The target is a gamma-glutamylcyclotransferase family protein from Planctomycetota, possibly one domain of it.

Target sequence: MDVEEELITIFVYGTLKRGDCRHHVVSRFHFLGEAVTQPVYRLFHLGSYPGLVEVAEDGSEVQGELYAIDPERIREVDEIEGVEAGLYQRVPVQLQSPWRISGAETYLYLGDVSHAKDLGTHWEVAES

Starting minibinder sequence: NKYHDEMEEKTRELMRMIVEARDKGYLTQSEVKELGHELKHLSPDFLYAFMRSPSKFFKKIYKESDERLEKLKEKFREKVKENLQ

A model of the two together, with the target as the first chain:
């Protein structure tokens, strides 16, 4: 059995994080650890959820969490993020050590952020 | 929480219906994004209400969220009908 073939590593930075409203979607999978992106992104407040976008300059080091997810279940996450509807896109993410070569993917927001608040480095989770 | 599971499934179902309607030519991509963003707001609002409320309110919270979802379904059906004339 090829171990690499069985799991997809996903970087989550919003409502899927521990303590937040959608965490149950990933909680049954393997939590790998906390991670931080290279400063090539910006994180925006979109209301009840955040969006991550790529930028050429002046990006932030965005904090998040890594999970290993079964390939069969990634369809469910894609549906929640509205990938087929064109709301988000699942793409490789540039992370800092020790996760640089993890092969992790994340969800980039495809909508307009011109009026959204820049959150800097993290989305605040709901208080327990 | 069964109310979480039921509402999440209804949300996924509506998202699939919206995408399918576009694929069949009944909605524009702009209309898909509008409906999709409304749907993305609805589910976290519901889930946060659950997280912040005692379990004795879960049925009421679900019922109110289901009413909002049904209104969004109605909006979806109206847009499809308008596009079919």
């Amino acid at each position: 059995m090829d171990v690499e073939e069985e799991l997809i590593t996903i970087f989550v930075y919003g409502t899927l994080k521990r303590g937040d409203c959608r965490h149950h979607v990933v909680s049954r999978f393997h939590f790998l650890g906390e991670a931080v992106t290279q400063p090539v992104y910006r994180l925006f407040h979109l209301g009840s959820y955040p969006g991550l976008v790529e930028v050429a300059e002046d990006g932030s080091e965005v904090q998040g969490e890594l999970y290993a997810i079964d390939p069969e279940r990634i369809r469910e996450v894609d549906e929640i993020e509205g990938v087929e509807a064109g709301l988000y896109q699942r793409v490789p993410v540039q992370l800092q050590s020790p996760w640089r070569i993890s092969g992790a993917e994340t969800y980039l927001y495809l909508g307009d952020v011109s009026h959204a608040k820049d959150l800097g480095t993290h989305w605040e989770v709901a208080e327990s | 929480n069964k109310y979480h599971d039921e509402m999440e499934e209804k949300t996924r179902e509506l998202m699939r219906m919206i995408v399918e309607a576009r694929d069949k030519g009944y909605l524009t991509q702009s209309e898909v994004k509008e409906l999709g963003h409304e749907l993305k707001h609805l589910s976290p609002d519901f889930l946060y209400a659950f997280m912040r409320s005692p379990s004795k309110f879960f049925k009421k919270i679900y019922k109110e969220s289901d009413e909002r979802l049904e209104k969004l379904k109605e909006k979806f059906r109206e847009k499809v009908k308008e596009n079919l004339q």

All structures and binding effects here are computed by a model rather than measured.

With the starting design as the baseline, what happens on changing D to E at position 23, in the binder's first helix? Computed binding goes down sharply. D23 has no stable contact with the target, and with E23 the model cannot place the binder reliably. The contacts do not explain why one extra methylene matters so much.

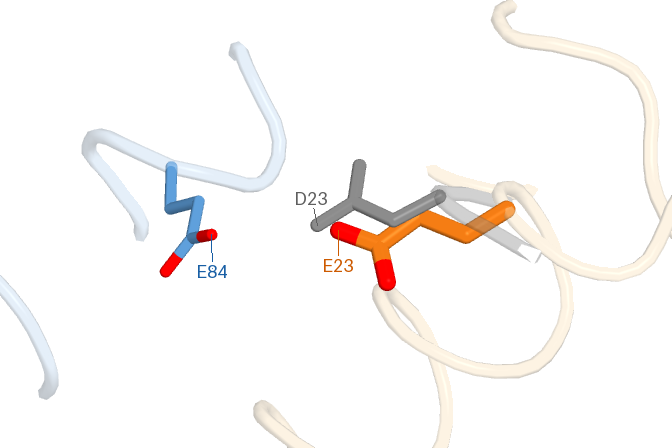
D to E at position 23 near target E84, with the old side chain in gray, the new one in orange and target residues in blue. Dashes in these pictures mark polar contacts in a single prediction; some don't hold up in repeat predictions, and the text doesn't count them.

How does S to G at position 43, in the second helix, fare? The modelled interaction gets much weaker. S43 hydrogen-bonds to the target's R22, and the variant has no dependable binding mode. Glycine removes the hydroxyl and makes the backbone more flexible, and either could contribute.

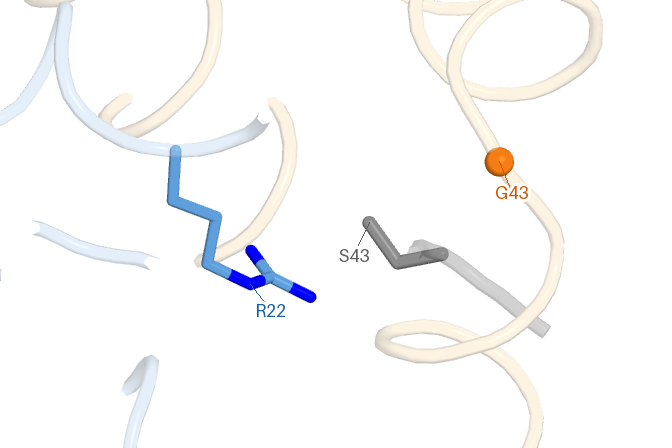
S to G at position 43, overlaid on the baseline's pose, with target R22.

What about R to F at position 16, in the first helix? This variant scores far below the baseline, and its placement is uncertain. R16 lies against the target's E79 and forms a salt bridge with it. A phenyl ring offers a carboxylate no countercharge, which is a likely reason for the drop.

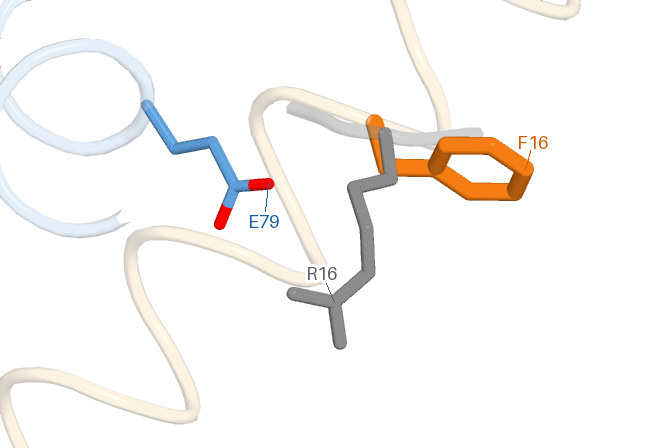
R to F at position 16, with target E79.

What does K to M at position 40, in the second helix, do? It is predicted to boost binding. K40 touches the target's Y49, L87 and Y88 and forms a salt bridge with its E81. Methionine gives up the bridge but keeps the other contacts. This largely hydrophobic patch probably suits a flexible, uncharged chain, since burying a charge costs favorable interactions with water. The variant becomes the baseline.

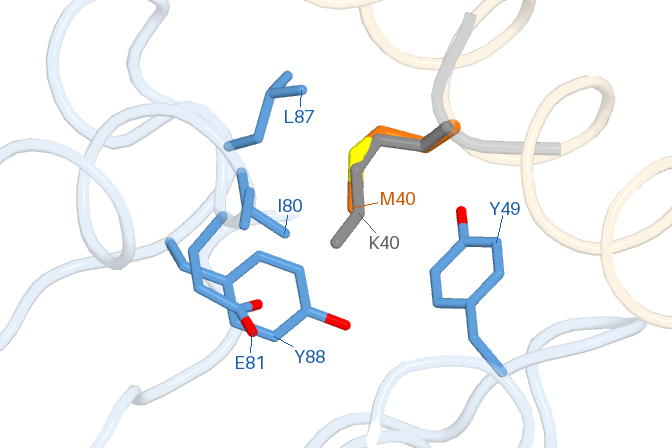
K to M at position 40, with target Y49, I80, E81, L87 and Y88.

And M to Q at position 15, in the first helix? Computed binding falls steeply, and no reliable complex emerges. In the baseline, M15 only grazes the target's E79, G82, A85 and L87. Glutamine is similar in size but polar, so it may sit poorly in a partly buried spot, though such light contacts leave the cause unclear.

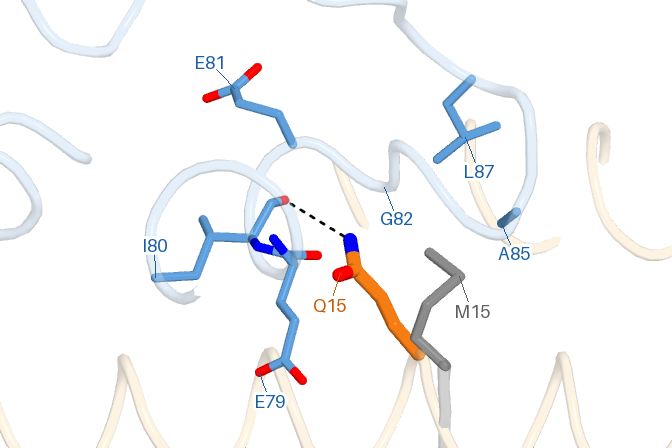
M to Q at position 15, with target residues including E79, G82, A85 and L87.

What follows from S to E at position 43 together with Y to H at position 48, both in the second helix? The modelled interaction gets stronger. E43 replaces the serine's hydrogen bond to target R22 with a salt bridge. Like the tyrosine, H48 hydrogen-bonds to target D20 and touches C21, but it rests against the target's A126 in place of D20. Elsewhere, binder R12 gains contact with target I80, and binder P44 meets target R22 as binder L47 leaves it. Both new side chains suit their charged partners, but neither can be credited alone. Both join the baseline.

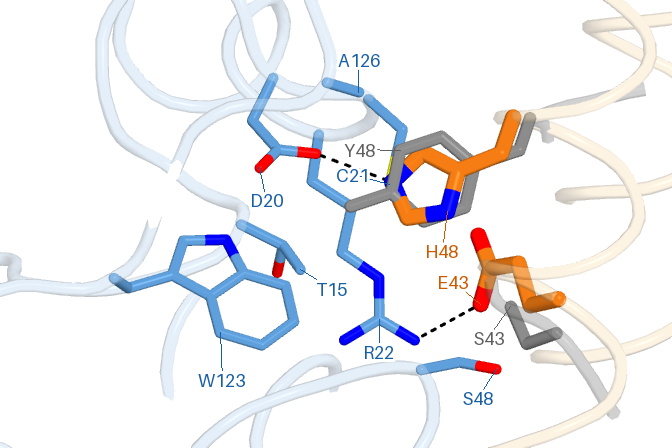
S to E at position 43 and Y to H at position 48, with target residues including D20, C21, R22 and A126.

How does the design respond to D to E at position 45, in the second helix? The change is predicted to be very harmful, leaving the binder's position unresolved. D45 hydrogen-bonds to the target's S48. Glutamate has the same charge but holds it farther out, which suggests that the aspartate's short reach matters.

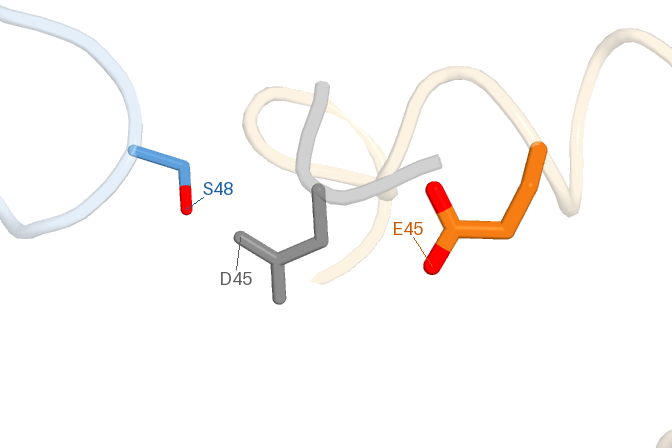
D to E at position 45, overlaid on the baseline's pose, with target S48.

What comes of R to P at position 52, farther along that helix? The variant scores far below the baseline and has no trustworthy placement. R52 makes no lasting target contact. Proline, however, lacks the amide hydrogen that a helix relies on, so it may distort the backbone carrying the nearby interface residues H48 and M51.

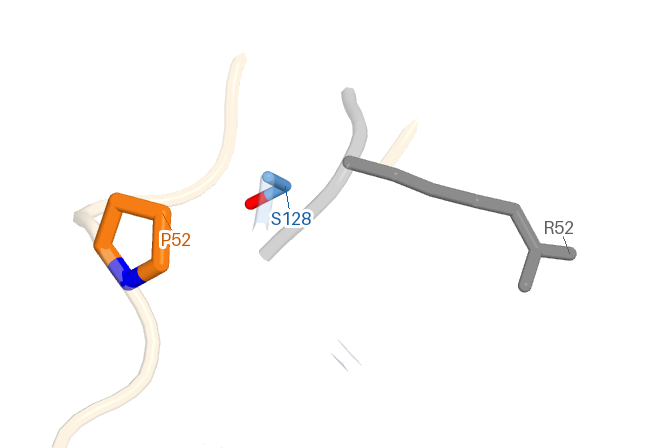
R to P at position 52, overlaid on the baseline's pose, with target S128.

What if E to D at position 43 is paired with R to S at position 52? Computed binding goes down. D43 keeps the salt bridge to target R22, and S52, like the arginine, has no steady partner. Binder K33 and H37 gain hydrogen bonds to the target's L110 backbone and Y49, respectively. However, H37 loses target L87 and Y109, and binder H41 loses its bond to the target's L46 backbone. The shorter acid might shift the helix, but the two changes cannot be separated.

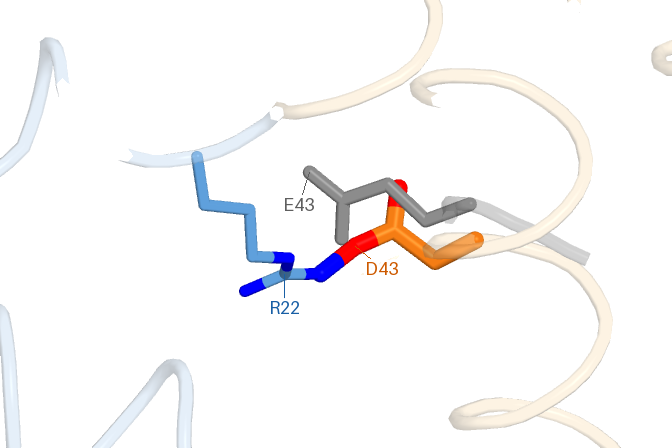
E to D at position 43, with target R22.

How do V to L at position 32 and L to A at position 47, both in the second helix, fare together? They are predicted to diminish binding greatly, and the model settles on no clear arrangement. In the baseline, V32 sits against target A85 and L47 against target C21. Leucine could crowd the first site and alanine could leave a gap at the second, so either or both may be responsible.

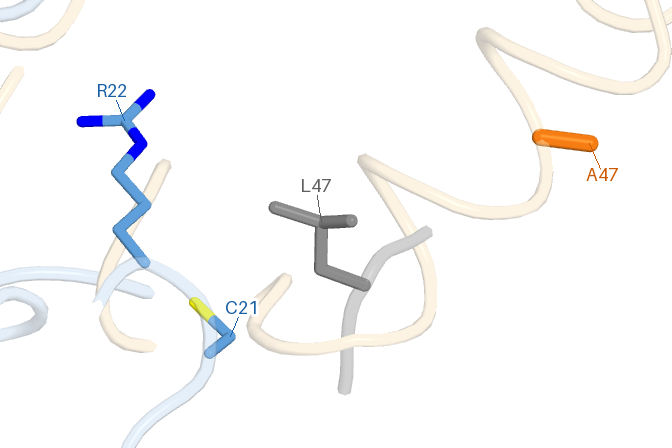
L to A at position 47, overlaid on the baseline's pose, with target C21 and R22.

What is the effect of Q to E at position 29, early in the second helix? It is predicted to be harmless, scoring about level with the baseline. Q29 hydrogen-bonds to the backbone of target A85, whereas E29 has no stable contact. Binder K33 also loses target L87, and binder H41 loses target L46 and G47. The glutamine's bond thus appears dispensable, but with nothing gained, the baseline keeps Q29.

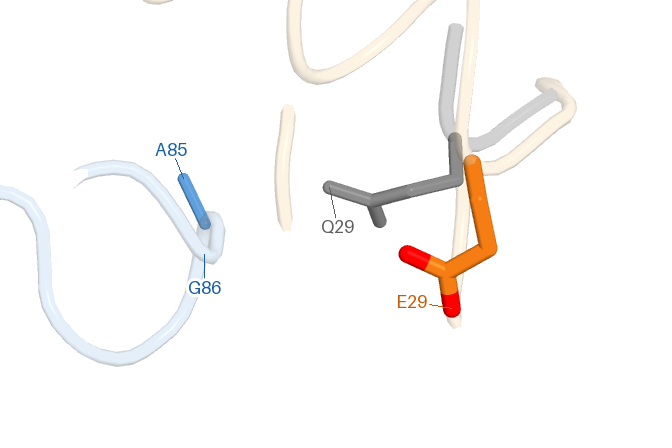
Q to E at position 29, with target A85 and G86.

What about R to Y at position 22 of the binder, in its first helix? The modelled interaction weakens drastically, with no well-defined complex. The binder's R22 hydrogen-bonds to the backbone of target E84. Arginine is a long, flexible donor, and a rigid tyrosine probably cannot reproduce its geometry or its attraction to this acidic stretch of the target.

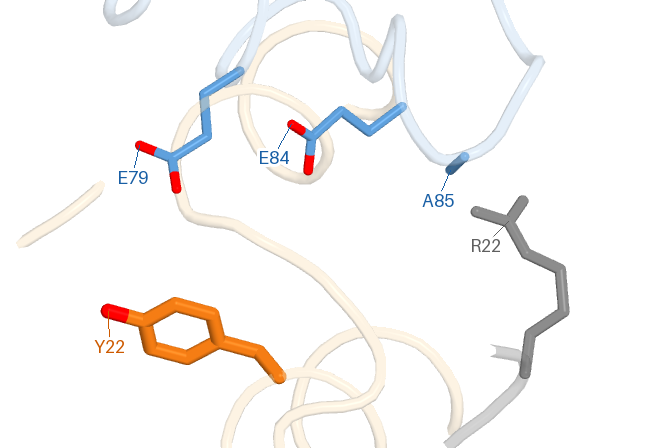
R to Y at binder position 22, overlaid on the baseline's pose, with target E79, E84 and A85.

Where does Q to F at position 29 lead? Computed binding drops a long way, and the binder's placement becomes doubtful. Phenylalanine cannot make the glutamine's hydrogen bond to the target's A85 backbone, but glutamate loses that bond at no evident cost. The ring's bulk or hydrophobicity is therefore the likelier problem.

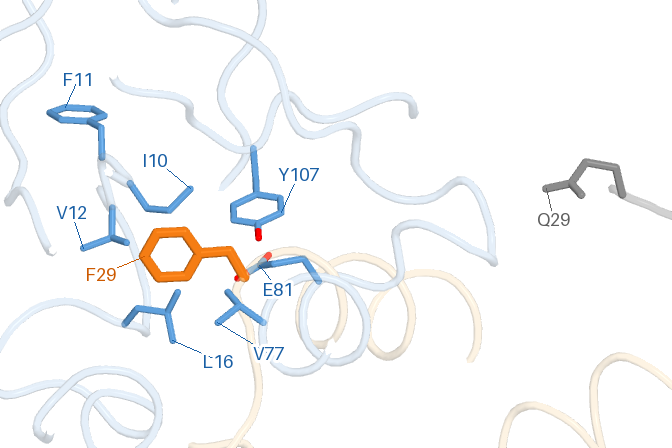
Q to F at position 29, overlaid on the baseline's pose, with target residues including F11, V12, V77, E81 and Y107.

What happens with P to S at position 44, in the second helix? The modelled interaction gets much stronger. P44 leans against the target's R22 and S48. Serine keeps the S48 contact and hydrogen-bonds to R22, right beside the salt bridge from binder E43. Binder L47 also regains contact with that arginine, and binder K33 bonds to the target's L110 backbone. A small polar residue seems to fit this spot, and removing proline may let the helix settle more closely. S44 is carried forward.

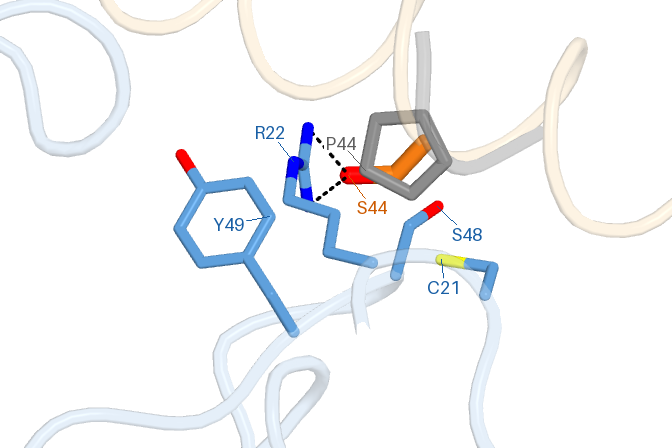
P to S at position 44, with target C21, R22, S48 and Y49.

And H to Q at position 41, about a turn earlier? The change is predicted to be helpful. H41 hydrogen-bonds to the target's L46 backbone and lies against its G47 and Y49, while Q41 only brushes the loop from L46 to Y49. Meanwhile, binder M15, H37 and H48 gain contacts with target A85, L46 and S48, respectively, though binder K33 loses target L87 and binder M40 loses target Y88. The benefit may come from a flexible side chain letting its neighbors fit better. Q41 enters the baseline.

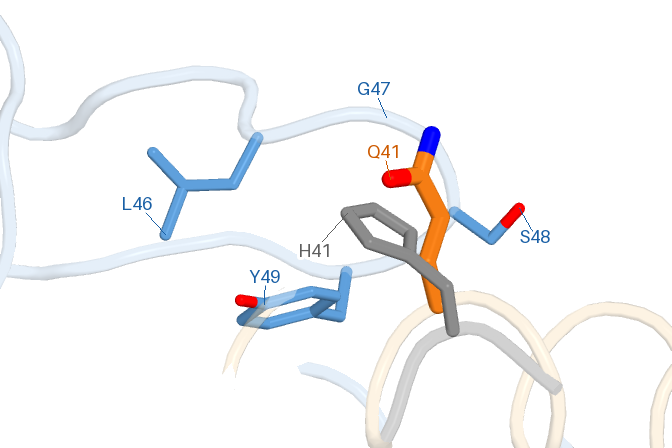
H to Q at position 41, with target L46, G47, S48 and Y49.

What does E to Q at position 43 do? Computed binding is essentially unchanged. The salt bridge to target R22 gives way to a faint contact, and binder E8, R12 and M15 lose interactions with target H24, E79 and A85, respectively. The negative charge appears not to be essential here, perhaps because binder S44 now also engages the arginine. The baseline retains E43.

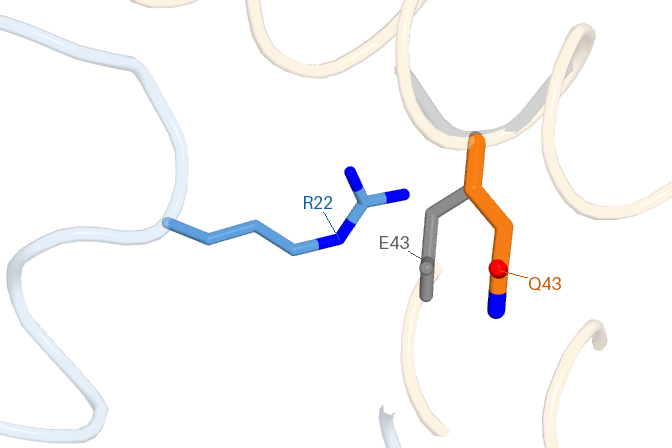
E to Q at position 43, with target R22.

How about V to I at position 19, in the first helix, with M to F at position 51, in the second? The pair scores below the baseline. I19 keeps the valine's contacts with target E84 and A85. M51 spreads over target G19, D20, C21 and A126, whereas F51 leaves them for target H24. Binder H4 and E8 lose their hold on that histidine and binder R12 loses contact with target E79, although binder Q41 engages target G47 and S48. A stiff ring may fit the loop less well than methionine, but the isoleucine could also contribute.

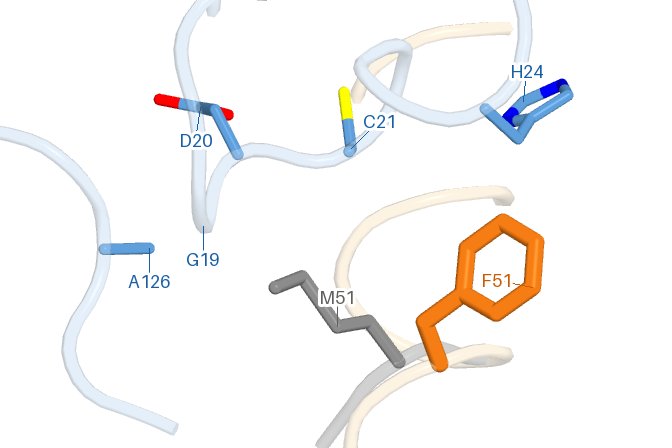
M to F at position 51, with target G19, D20, C21, H24 and A126.

What results from S to N at position 44? It is predicted to diminish binding. Asparagine preserves the hydrogen bond to target R22 and the contact with target S48, and adds one with target C21. Binder Q41 also gains a backbone hydrogen bond to target S48. In the first helix, however, H4, R12 and M15 lose contact with target H24, E79 and A85, respectively. The larger side chain may tilt the binder, improving local contacts at the expense of distant ones.

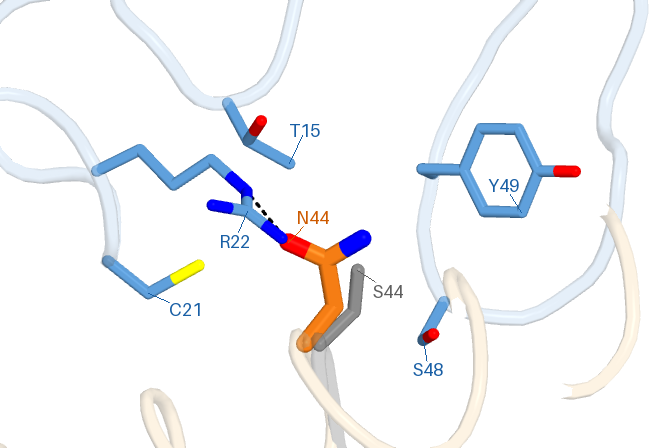
S to N at position 44, with target T15, C21, R22, S48 and Y49.

What is the outcome of G to H at position 36, in the second helix? The modelled interaction becomes far weaker. G36 only skims target L87, while histidine presses against both L87 and A85. Binder Q41 gains contacts with target G47 and S48, but binder M15, H37 and M40 lose target A85, L46 and E81, respectively. The ring probably acts as a wedge where glycine allows a close approach. The baseline keeps G36.

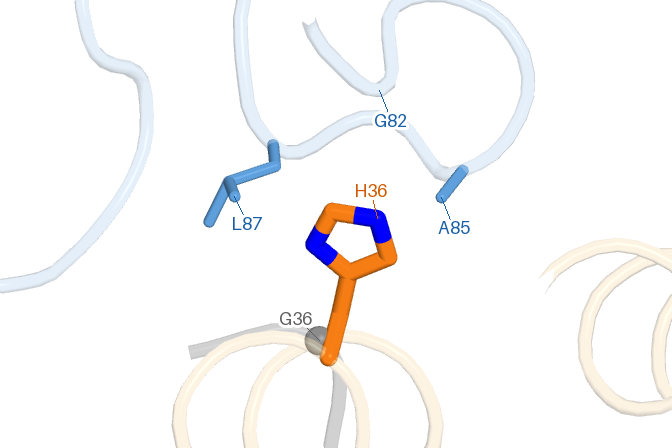
G to H at position 36, with target G82, A85 and L87.

The best design overall carries K to M at position 40, H to Q at 41, S to E at 43, P to S at 44 and Y to H at 48. It scores far above the starting design, and its interface is predicted with confidence.

Final sequence: NKYHDEMEEKTRELMRMIVEARDKGYLTQSEVKELGHELMQLESDFLHAFMRSPSKFFKKIYKESDERLEKLKEKFREKVKENLQ

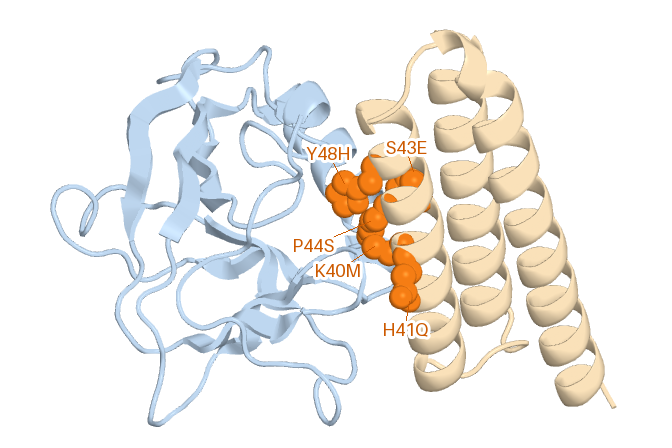
The final complex, with the target in pale blue, the binder in pale orange and the side chains that differ from the start as orange spheres.

For this target, the predictions favor two binder helices that span its acidic stretch from E79 to A85 and its loops around R22 and Y49. Along the acidic stretch, they favor arginine at binder positions 16 and 22, facing target E79 and the E84 backbone. Hydrophobic M15, V19 and V32 gather around target A85, and glycine at binder position 36 leaves room for a close fit. Against target Y49 and L87, methionine is preferred to lysine at position 40, with a flexible glutamine beside it at 41. Binder H37 and K33 add hydrogen bonds to target Y49 and the L110 backbone.

Around the target's R22 and S48, the predictions favor precisely sized polar residues on the binder: serine at 44, aspartate at 45, and either glutamate or glutamine at 43. Binder L47, H48 and M51 cover target C21 and its neighbors, with H48 bonding to target D20, while binder H4 and E8 meet target H24.

The changes to avoid in the binder, by these predictions, are aromatic rings at 16, 22, 29 and 36, glutamine at 15, glycine at 43, proline at 44 or 52, and longer side chains at 23, 44 and 45. An added contact is not reliably a gain, and the model tends to prefer side chains that let both helices rest on the target together.